# Side-chain swaps in a minibinder against a DUF6701 protein

The target is a DUF6701 domain-containing protein from the Vibrio harveyi group: DEVNFFDDSEVLTKQPDIRFGRLNFQDVGGNQGMVIKVPLDVEIWQNGRFTTNFDDSSTTANGEYYFSTPIWSHAPANNALLSGLGTMSIGRITDIVASQIDSAREQIQFHLDLDGSGNRIPWLKYDWDNTTSEEENPPVTVTFGIHRGNDRIIYRGEPNMLGLN

The starting binder has 86 residues: SLAELEGEDENGNTQTVIIDSNLGPDDEIVEIEIYLMEDNELDVFIEVRSGDEYINYFGTIPVTIDSVTVLSPEEIQAIVEEVLNQ

The predicted pose of the binder on its target:
Amino acid sequence: DEVNFFDDSEVLTKQPDIRFGRLNFQDVGGNQGMVIKVPLDVEIWQNGRFTTNFDDSSTTANGEYYFSTPIWSHAPANNALLSGLGTMSIGRITDIVASQIDSAREQIQFHLDLDGSGNRIPWLKYDWDNTTSEEENPPVTVTFGIHRGNDRIIYRGEPNMLGLN
Amino acid sequence: SLAELEGEDENGNTQTVIIDSNLGPDDEIVEIEIYLMEDNELDVFIEVRSGDEYINYFGTIPVTIDSVTVLSPEEIQAIVEEVLNQ
């Protein structure tokens, strides 16, 4: 008698696992003009938290279906693009990439379109902005032109130099 | 997963950090760099090897406007976890 609920704050009867999922990005960056990988995870709600659903090998997503909003940009409008089509492998798609028409410094928030106009998997949306109005398409912030080098370095770490074991 | 990283703080002192993250079984952190920008934010770069691919995570953490920040290993782990698990 398992029952799935969108609102896990409601428990009317003794229910087993509430199972629902979401697609999730982590923010990424790279040098301007580069093609930047934008990994997409599928997560599942279990035991009071989301974790990567490593068993998913069938969910597909196409990065061409997106909305974008510049956070800041040194380029004309619509310079940054999201693209790539993939199928989950161990709960992750790595085929989605961000790129630029012209090389420039900019930071862009993309939302992958999961609705009927796009990827048609709206059940994997989530309330990312913590409003009560509706669930949203998953966002990712992509930064083109991250600084490395002359900036004030507070910490620089690697697996130990001998830990290439 | 756990990763043990050996690095340097701003003063060049060696600092070892153990990172506990939700990275997948094929993922390994290969580089962390944390920069202080304009004394009001930390820019965090984390390079992860995922199978045969490299993924460059980036995030920013606001900080108070102090001229010098020395991060403890616990603070570094919290920052890395924040960026990797956004």

The site centers on a target strand, R152 to G157, paired with binder strands 1 and 3. Binder strand 5 pairs with a second stretch, around target D27 and G29. All structures and binding effects here are model predictions, so experiments might show something different. Each mutant carries two swaps made on the template, meaning the best design so far.

## The binder's sheet against the target

Taken alone, the L42V/E53K mutant may well bind far less tightly than the template. The model cannot place it reliably. Binder E53 forms a salt bridge with target K37, so lysine would turn attraction into repulsion. That is a plausible cause, though L42, which grazes target I154, changes too.

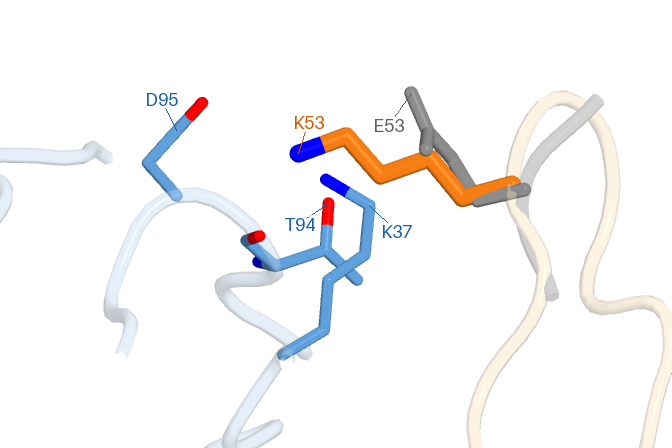
E53K laid onto the template's pose near target K37, T94 and D95, with the old side chain gray, the new one orange and target residues blue. Dashes in these pictures mark polar contacts in a single prediction; the discussion ignores those that don't recur across predictions.

L5P/Y35F is predicted to be a far worse binder, with no dependable pose. L5 rests against target E158 and P159, and proline suits a strand poorly because it lacks a backbone NH. Y35, lying against target R148, D151 and I153, loses its hydroxyl. Either swap could be responsible.

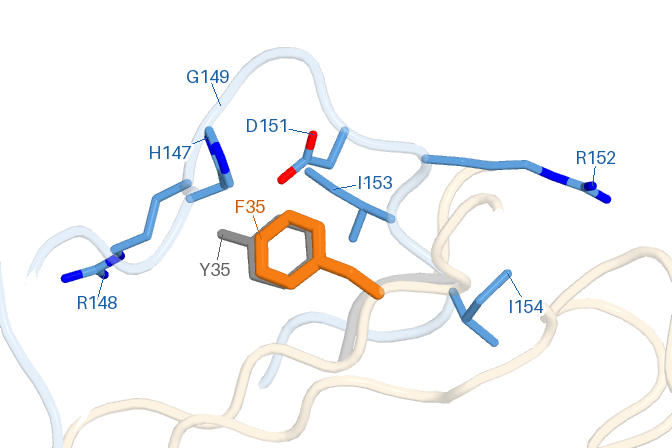
Y35F laid onto the template's pose near target R148, D151 and I153.

For F45L/V68W, the affinity forecast is a large improvement. In strand 4, leucine keeps phenylalanine's contact with target I146 but gives up R148. Loop residue 68, previously without a steady partner, now brushes target R152. Binder P25 gains target I90, while V17 loosens from target Y155. These modest changes do not explain so large a gain. This mutant becomes the template.

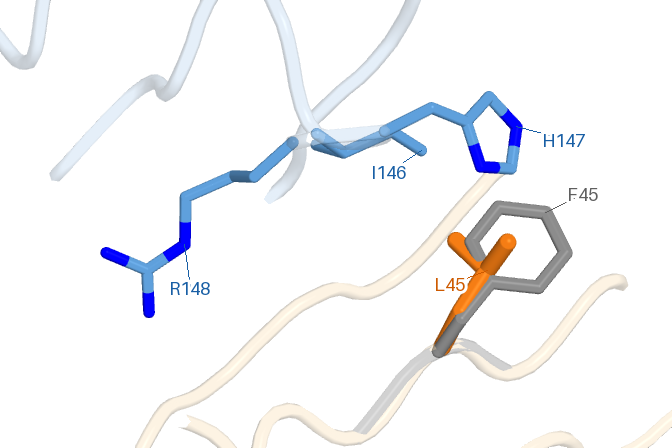
F45L beside target I146, H147 and R148.

With E53K/I76L, modelled binding is far weaker than the template's, and the pose is uncertain. Lysine again replaces the glutamate that bridges to target K37 and here also hydrogen-bonds to target T94. The repeat strengthens the case against a positive charge, although reshaping helix residue I76 against target Y155 may also contribute.

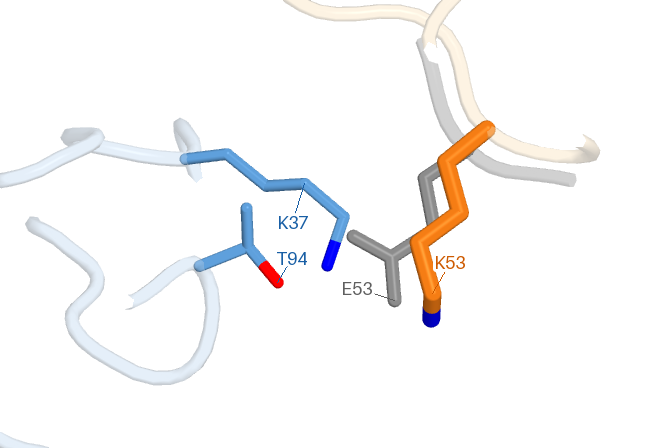
E53K laid onto the template's pose near target K37 and T94.

D9E/I55E may well bind much less tightly, and it finds no reliable placement. D9 only skims target I154 and Y155, and glutamate keeps its charge. The harsher swap is probably in strand 5, where a charge replaces the hydrophobic I55 against target P39.

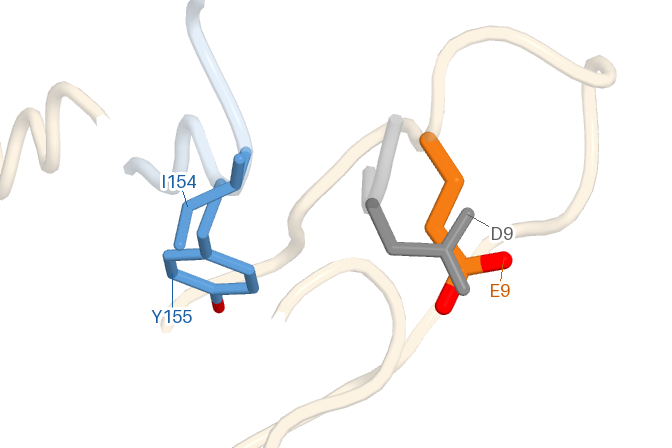
D9E laid onto the template's pose near target I154 and Y155.

E4K/F58A is expected to be a far worse binder. Alanine keeps the backbone hydrogen bond to target D27 and the contact with V28, but cannot reach T143 and I146 as the ring does, a likely cost. The pose also shifts. Residue 4 remains peripheral, L5 slides to target residues 155–157, and E6 loses its backbone bond to target E158.

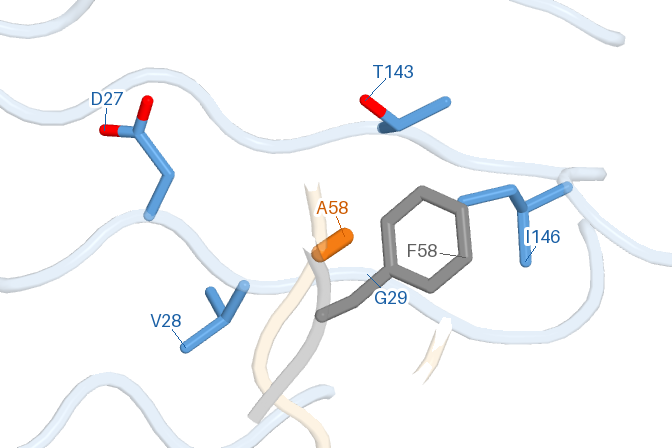
F58A among target D27, V28, G29, T143 and I146.

## The paired strands and nearby loops

The prediction for E8G/V17E is a steep decline in affinity, with no trustworthy pose. E8 pairs with target R156 through its backbone. Glycine can do that too, but its flexibility may unsettle the strand. Meanwhile, V17E puts a charge at the edge of target Y155.

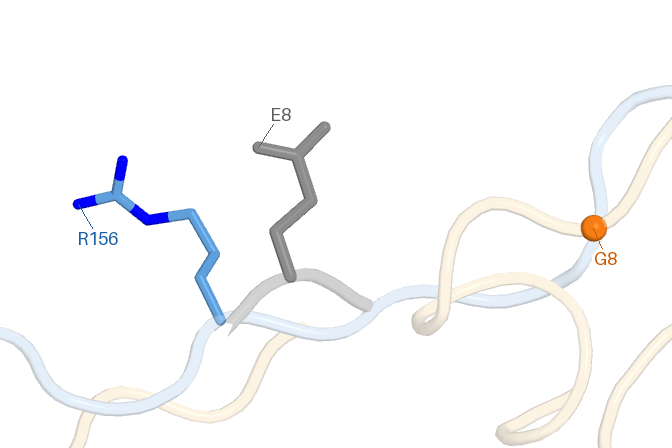
E8G laid onto the template's pose near target R156.

Computed binding of G7Y/I34D is far weaker, and the model settles on no clear complex. I34 meets target I154 and Y155 through both backbone bonds and side-chain packing. Aspartate, charged and poor at forming strands, probably undermines both. Tyrosine also adds bulk where G7 lies close to the target strand.

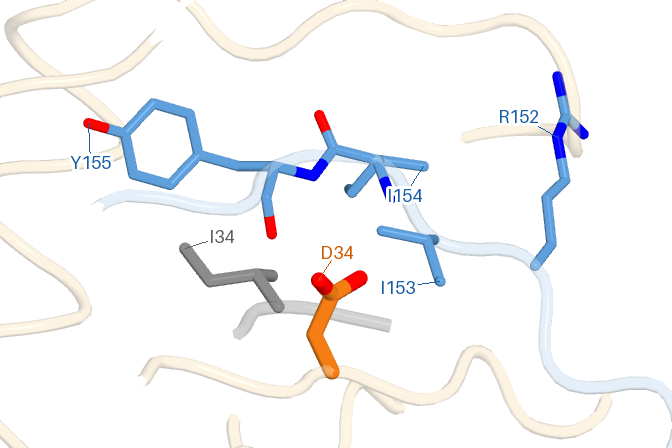
I34D laid onto the template's pose near target R152, I153, I154 and Y155.

E10F/I32M may well bind far less tightly than the template, and its placement is unresolved. Phenylalanine cannot keep E10's salt bridge to target R152. Methionine replaces a branched, strand-favoring residue that leans on target Y155 and pairs with G157. Both losses could matter.

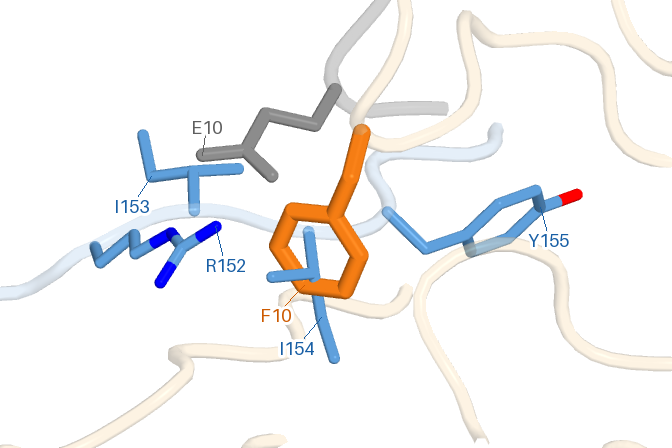
E10F laid onto the template's pose near target R152, I153, I154 and Y155.

N56W/L84G is predicted to bind much worse, again without a credible pose. Both original residues hydrogen-bond through their backbones, N56 to target G29 and L84 to target Q26. Tryptophan may crowd the strand pairing, and glycine may fray the end of the helix.

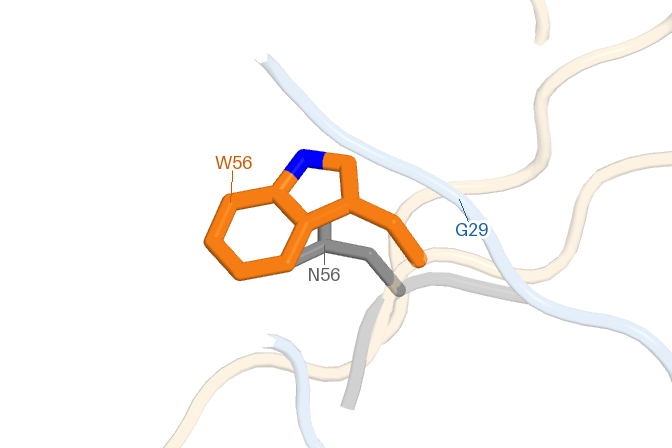
N56W beside target G29.

For E4T/P25M, predicted affinity improves. Threonine makes only glancing contacts, while methionine keeps the loop's contact with target F54 but loses I90. Strand 1 changes register: L5 moves to target Y155 and R156, and E6 pairs with R156 instead of E158. E4K/F58A shifts L5 similarly, so that movement alone does not explain the gain. Both swaps join the template.

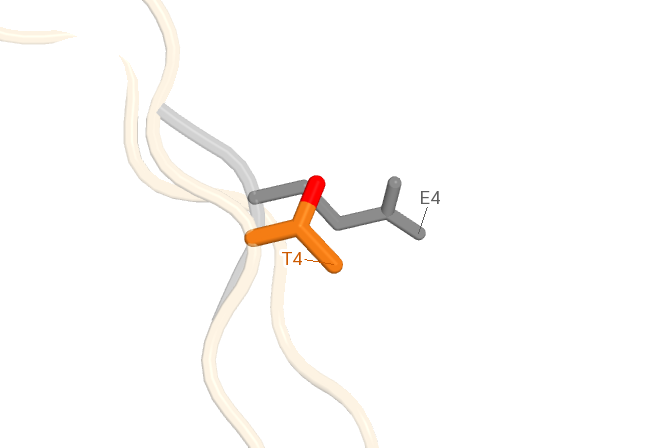
E4T with the old binder laid onto the new pose, and no target residue close enough to be drawn.

## Around target R156 and I146

Modelled binding of E6L/E31V is far weaker than the new template's, with no well-defined pose. Leucine removes a like charge near target E158, which might seem helpful. However, valine removes strand 3's salt bridge from E31 to target R156, which may be the greater effect.

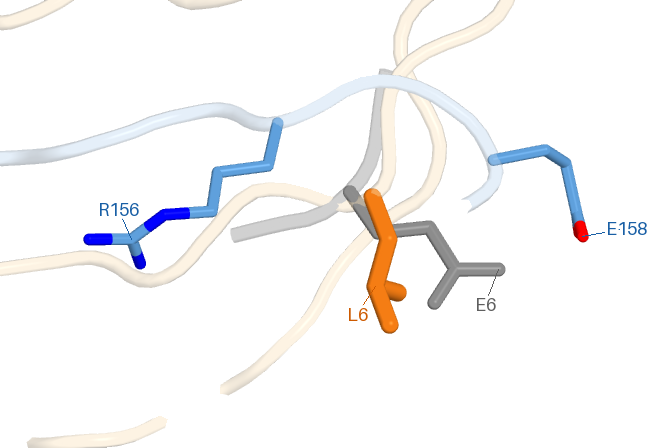
E6L laid onto the template's pose near target R156 and E158.

E6Q/L45G may well bind far less tightly. Glutamine keeps the backbone bond to target R156 and sheds the like charge. Glycine abandons target I146, and binder F58 loses its contact with target G29. The missing hydrophobic side chain is the likelier culprit.

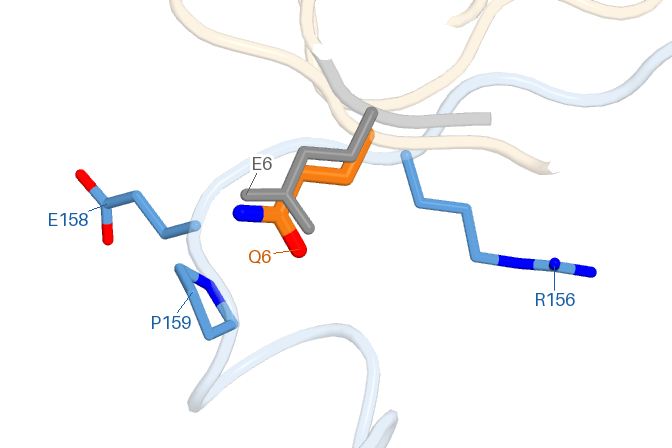
E6Q beside target R156, E158 and P159.

L5M/I32F is expected to be a much worse binder. Methionine keeps leucine's contacts and adds target G157. F32 pairs with G157 instead of Y155, and the pose shifts. Binder E33 gains a salt bridge to target R156, but binder D27 loses its bridge to R92 and V30 its backbone bond to G157. The ring may fit this register poorly.

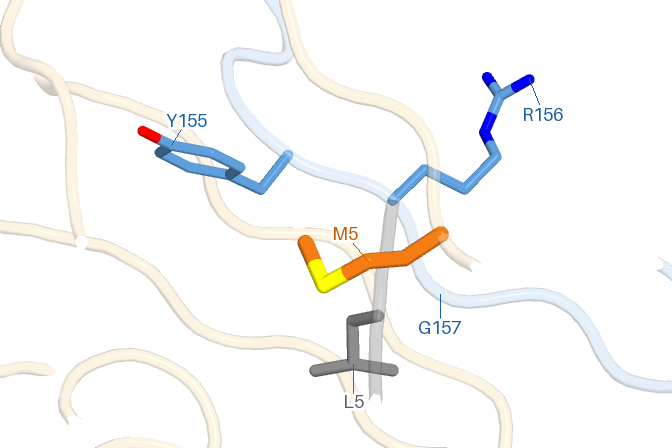
L5M beside target Y155, R156 and G157.

The forecast for F58Y/W68V is a large decline. Tyrosine keeps most of F58's contacts but loses target G29 as the pose shifts. W68 lies against target D151 and I153 in the template, whereas valine merely grazes R152 and I154. This suggests the large ring is useful, though the added hydroxyl at 58 could also hurt.

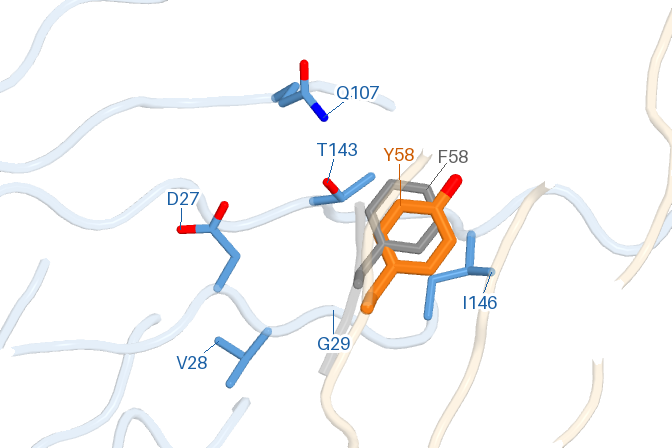
F58Y among target D27, V28, G29, Q107, T143 and I146.

With E31K/L45Y, computed binding is far weaker. Lysine loses the salt bridge to target R156 and the packing against I154, and the pose shifts. Tyrosine touches target I146 and R148, as the original F45 does. Those contacts evidently do not rescue the mutant, and the charge reversal is a reasonable suspect.

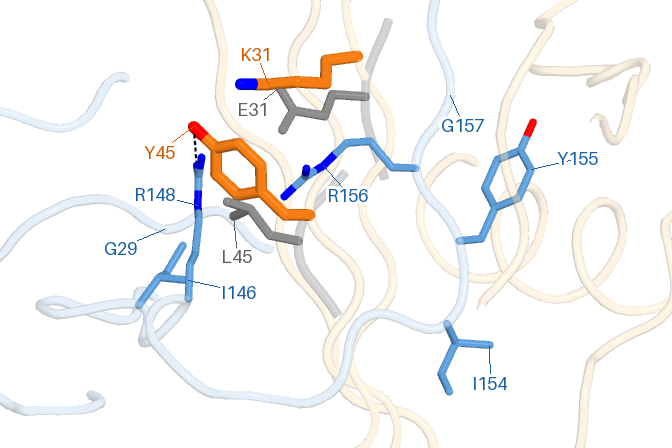
E31K and L45Y with target I146, R148, I154 and R156 among the residues drawn.

## The flanks of the site

L36Y/E53H may well bind much less tightly. Tyrosine keeps the backbone bond to target D151 and adds contact with I153, in a shifted pose. Histidine loses E53's links to target K37 and T94. Together with the lysine mutants, this points to a need for the acid.

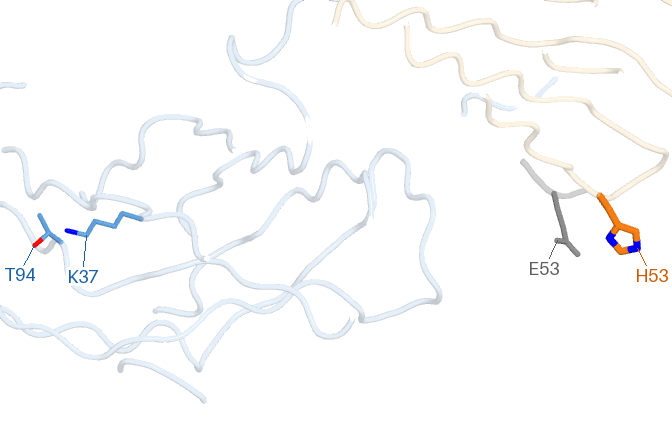
E53H beside target K37 and T94.

E6D/L71R is predicted to be a better binder than the template. Aspartate keeps both the backbone bond to target R156 and the like charge near E158. In its loop, arginine gives up leucine's contact with target I153. The gain may come from closer pairing of strand 1: binder E8 adds a backbone bond to target I154, D9 meets I153, and E10 meets N150. Neither swap can be credited separately, and both are kept.

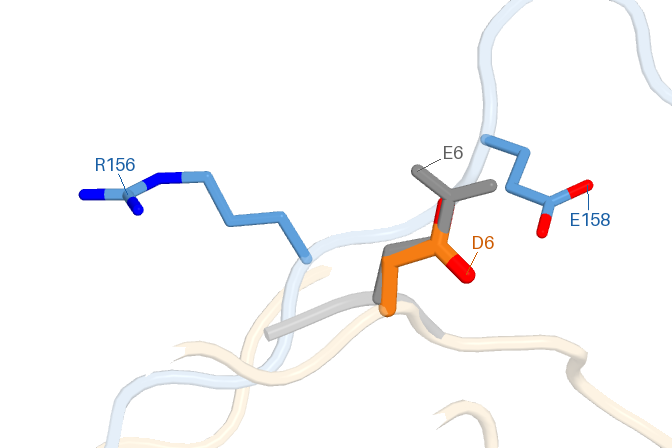
E6D beside target R156 and E158.

## What the target wants

The best design carries E4T, E6D, P25M, F45L, V68W and L71R. It has a confidently modelled interface and is predicted to bind far better than the start: SLATLDGEDENGNTQTVIIDSNLGMDDEIVEIEIYLMEDNELDVLIEVRSGDEYINYFGTIPVTIDSWTVRSPEEIQAIVEEVLNQ

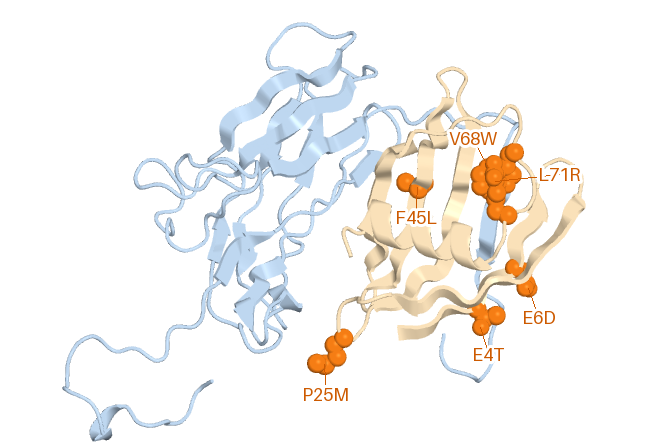
The final complex, with the target pale blue, the binder pale orange and side chains that differ from the start as orange spheres.

Because every swap comes in a pair, preferences at single positions are inferences. The predictions favor backbone pairing along target residues 151–157, made by binder positions 6, 8, 10, 30, 32, 34 and 36, with a second pairing through 56 and 58.

They also favor hydrophobic cover: L5, V17, I32 and I76 around target Y155, I34 and W68 at target I153, I55 at target P39, and F58 across target V28, T143 and I146. Leucine is the favored residue tried at 45, although it is not among the final contacts.

Acids suit the target's basic residues, with binder E53 at K37, E31 near R156, E33 at R148 and D27 at R92. The predictions argue against removing or reversing the charge at 31 or 53, putting charges at 34 or 55, shrinking 58 or 68, and introducing proline or glycine into the binder's strands.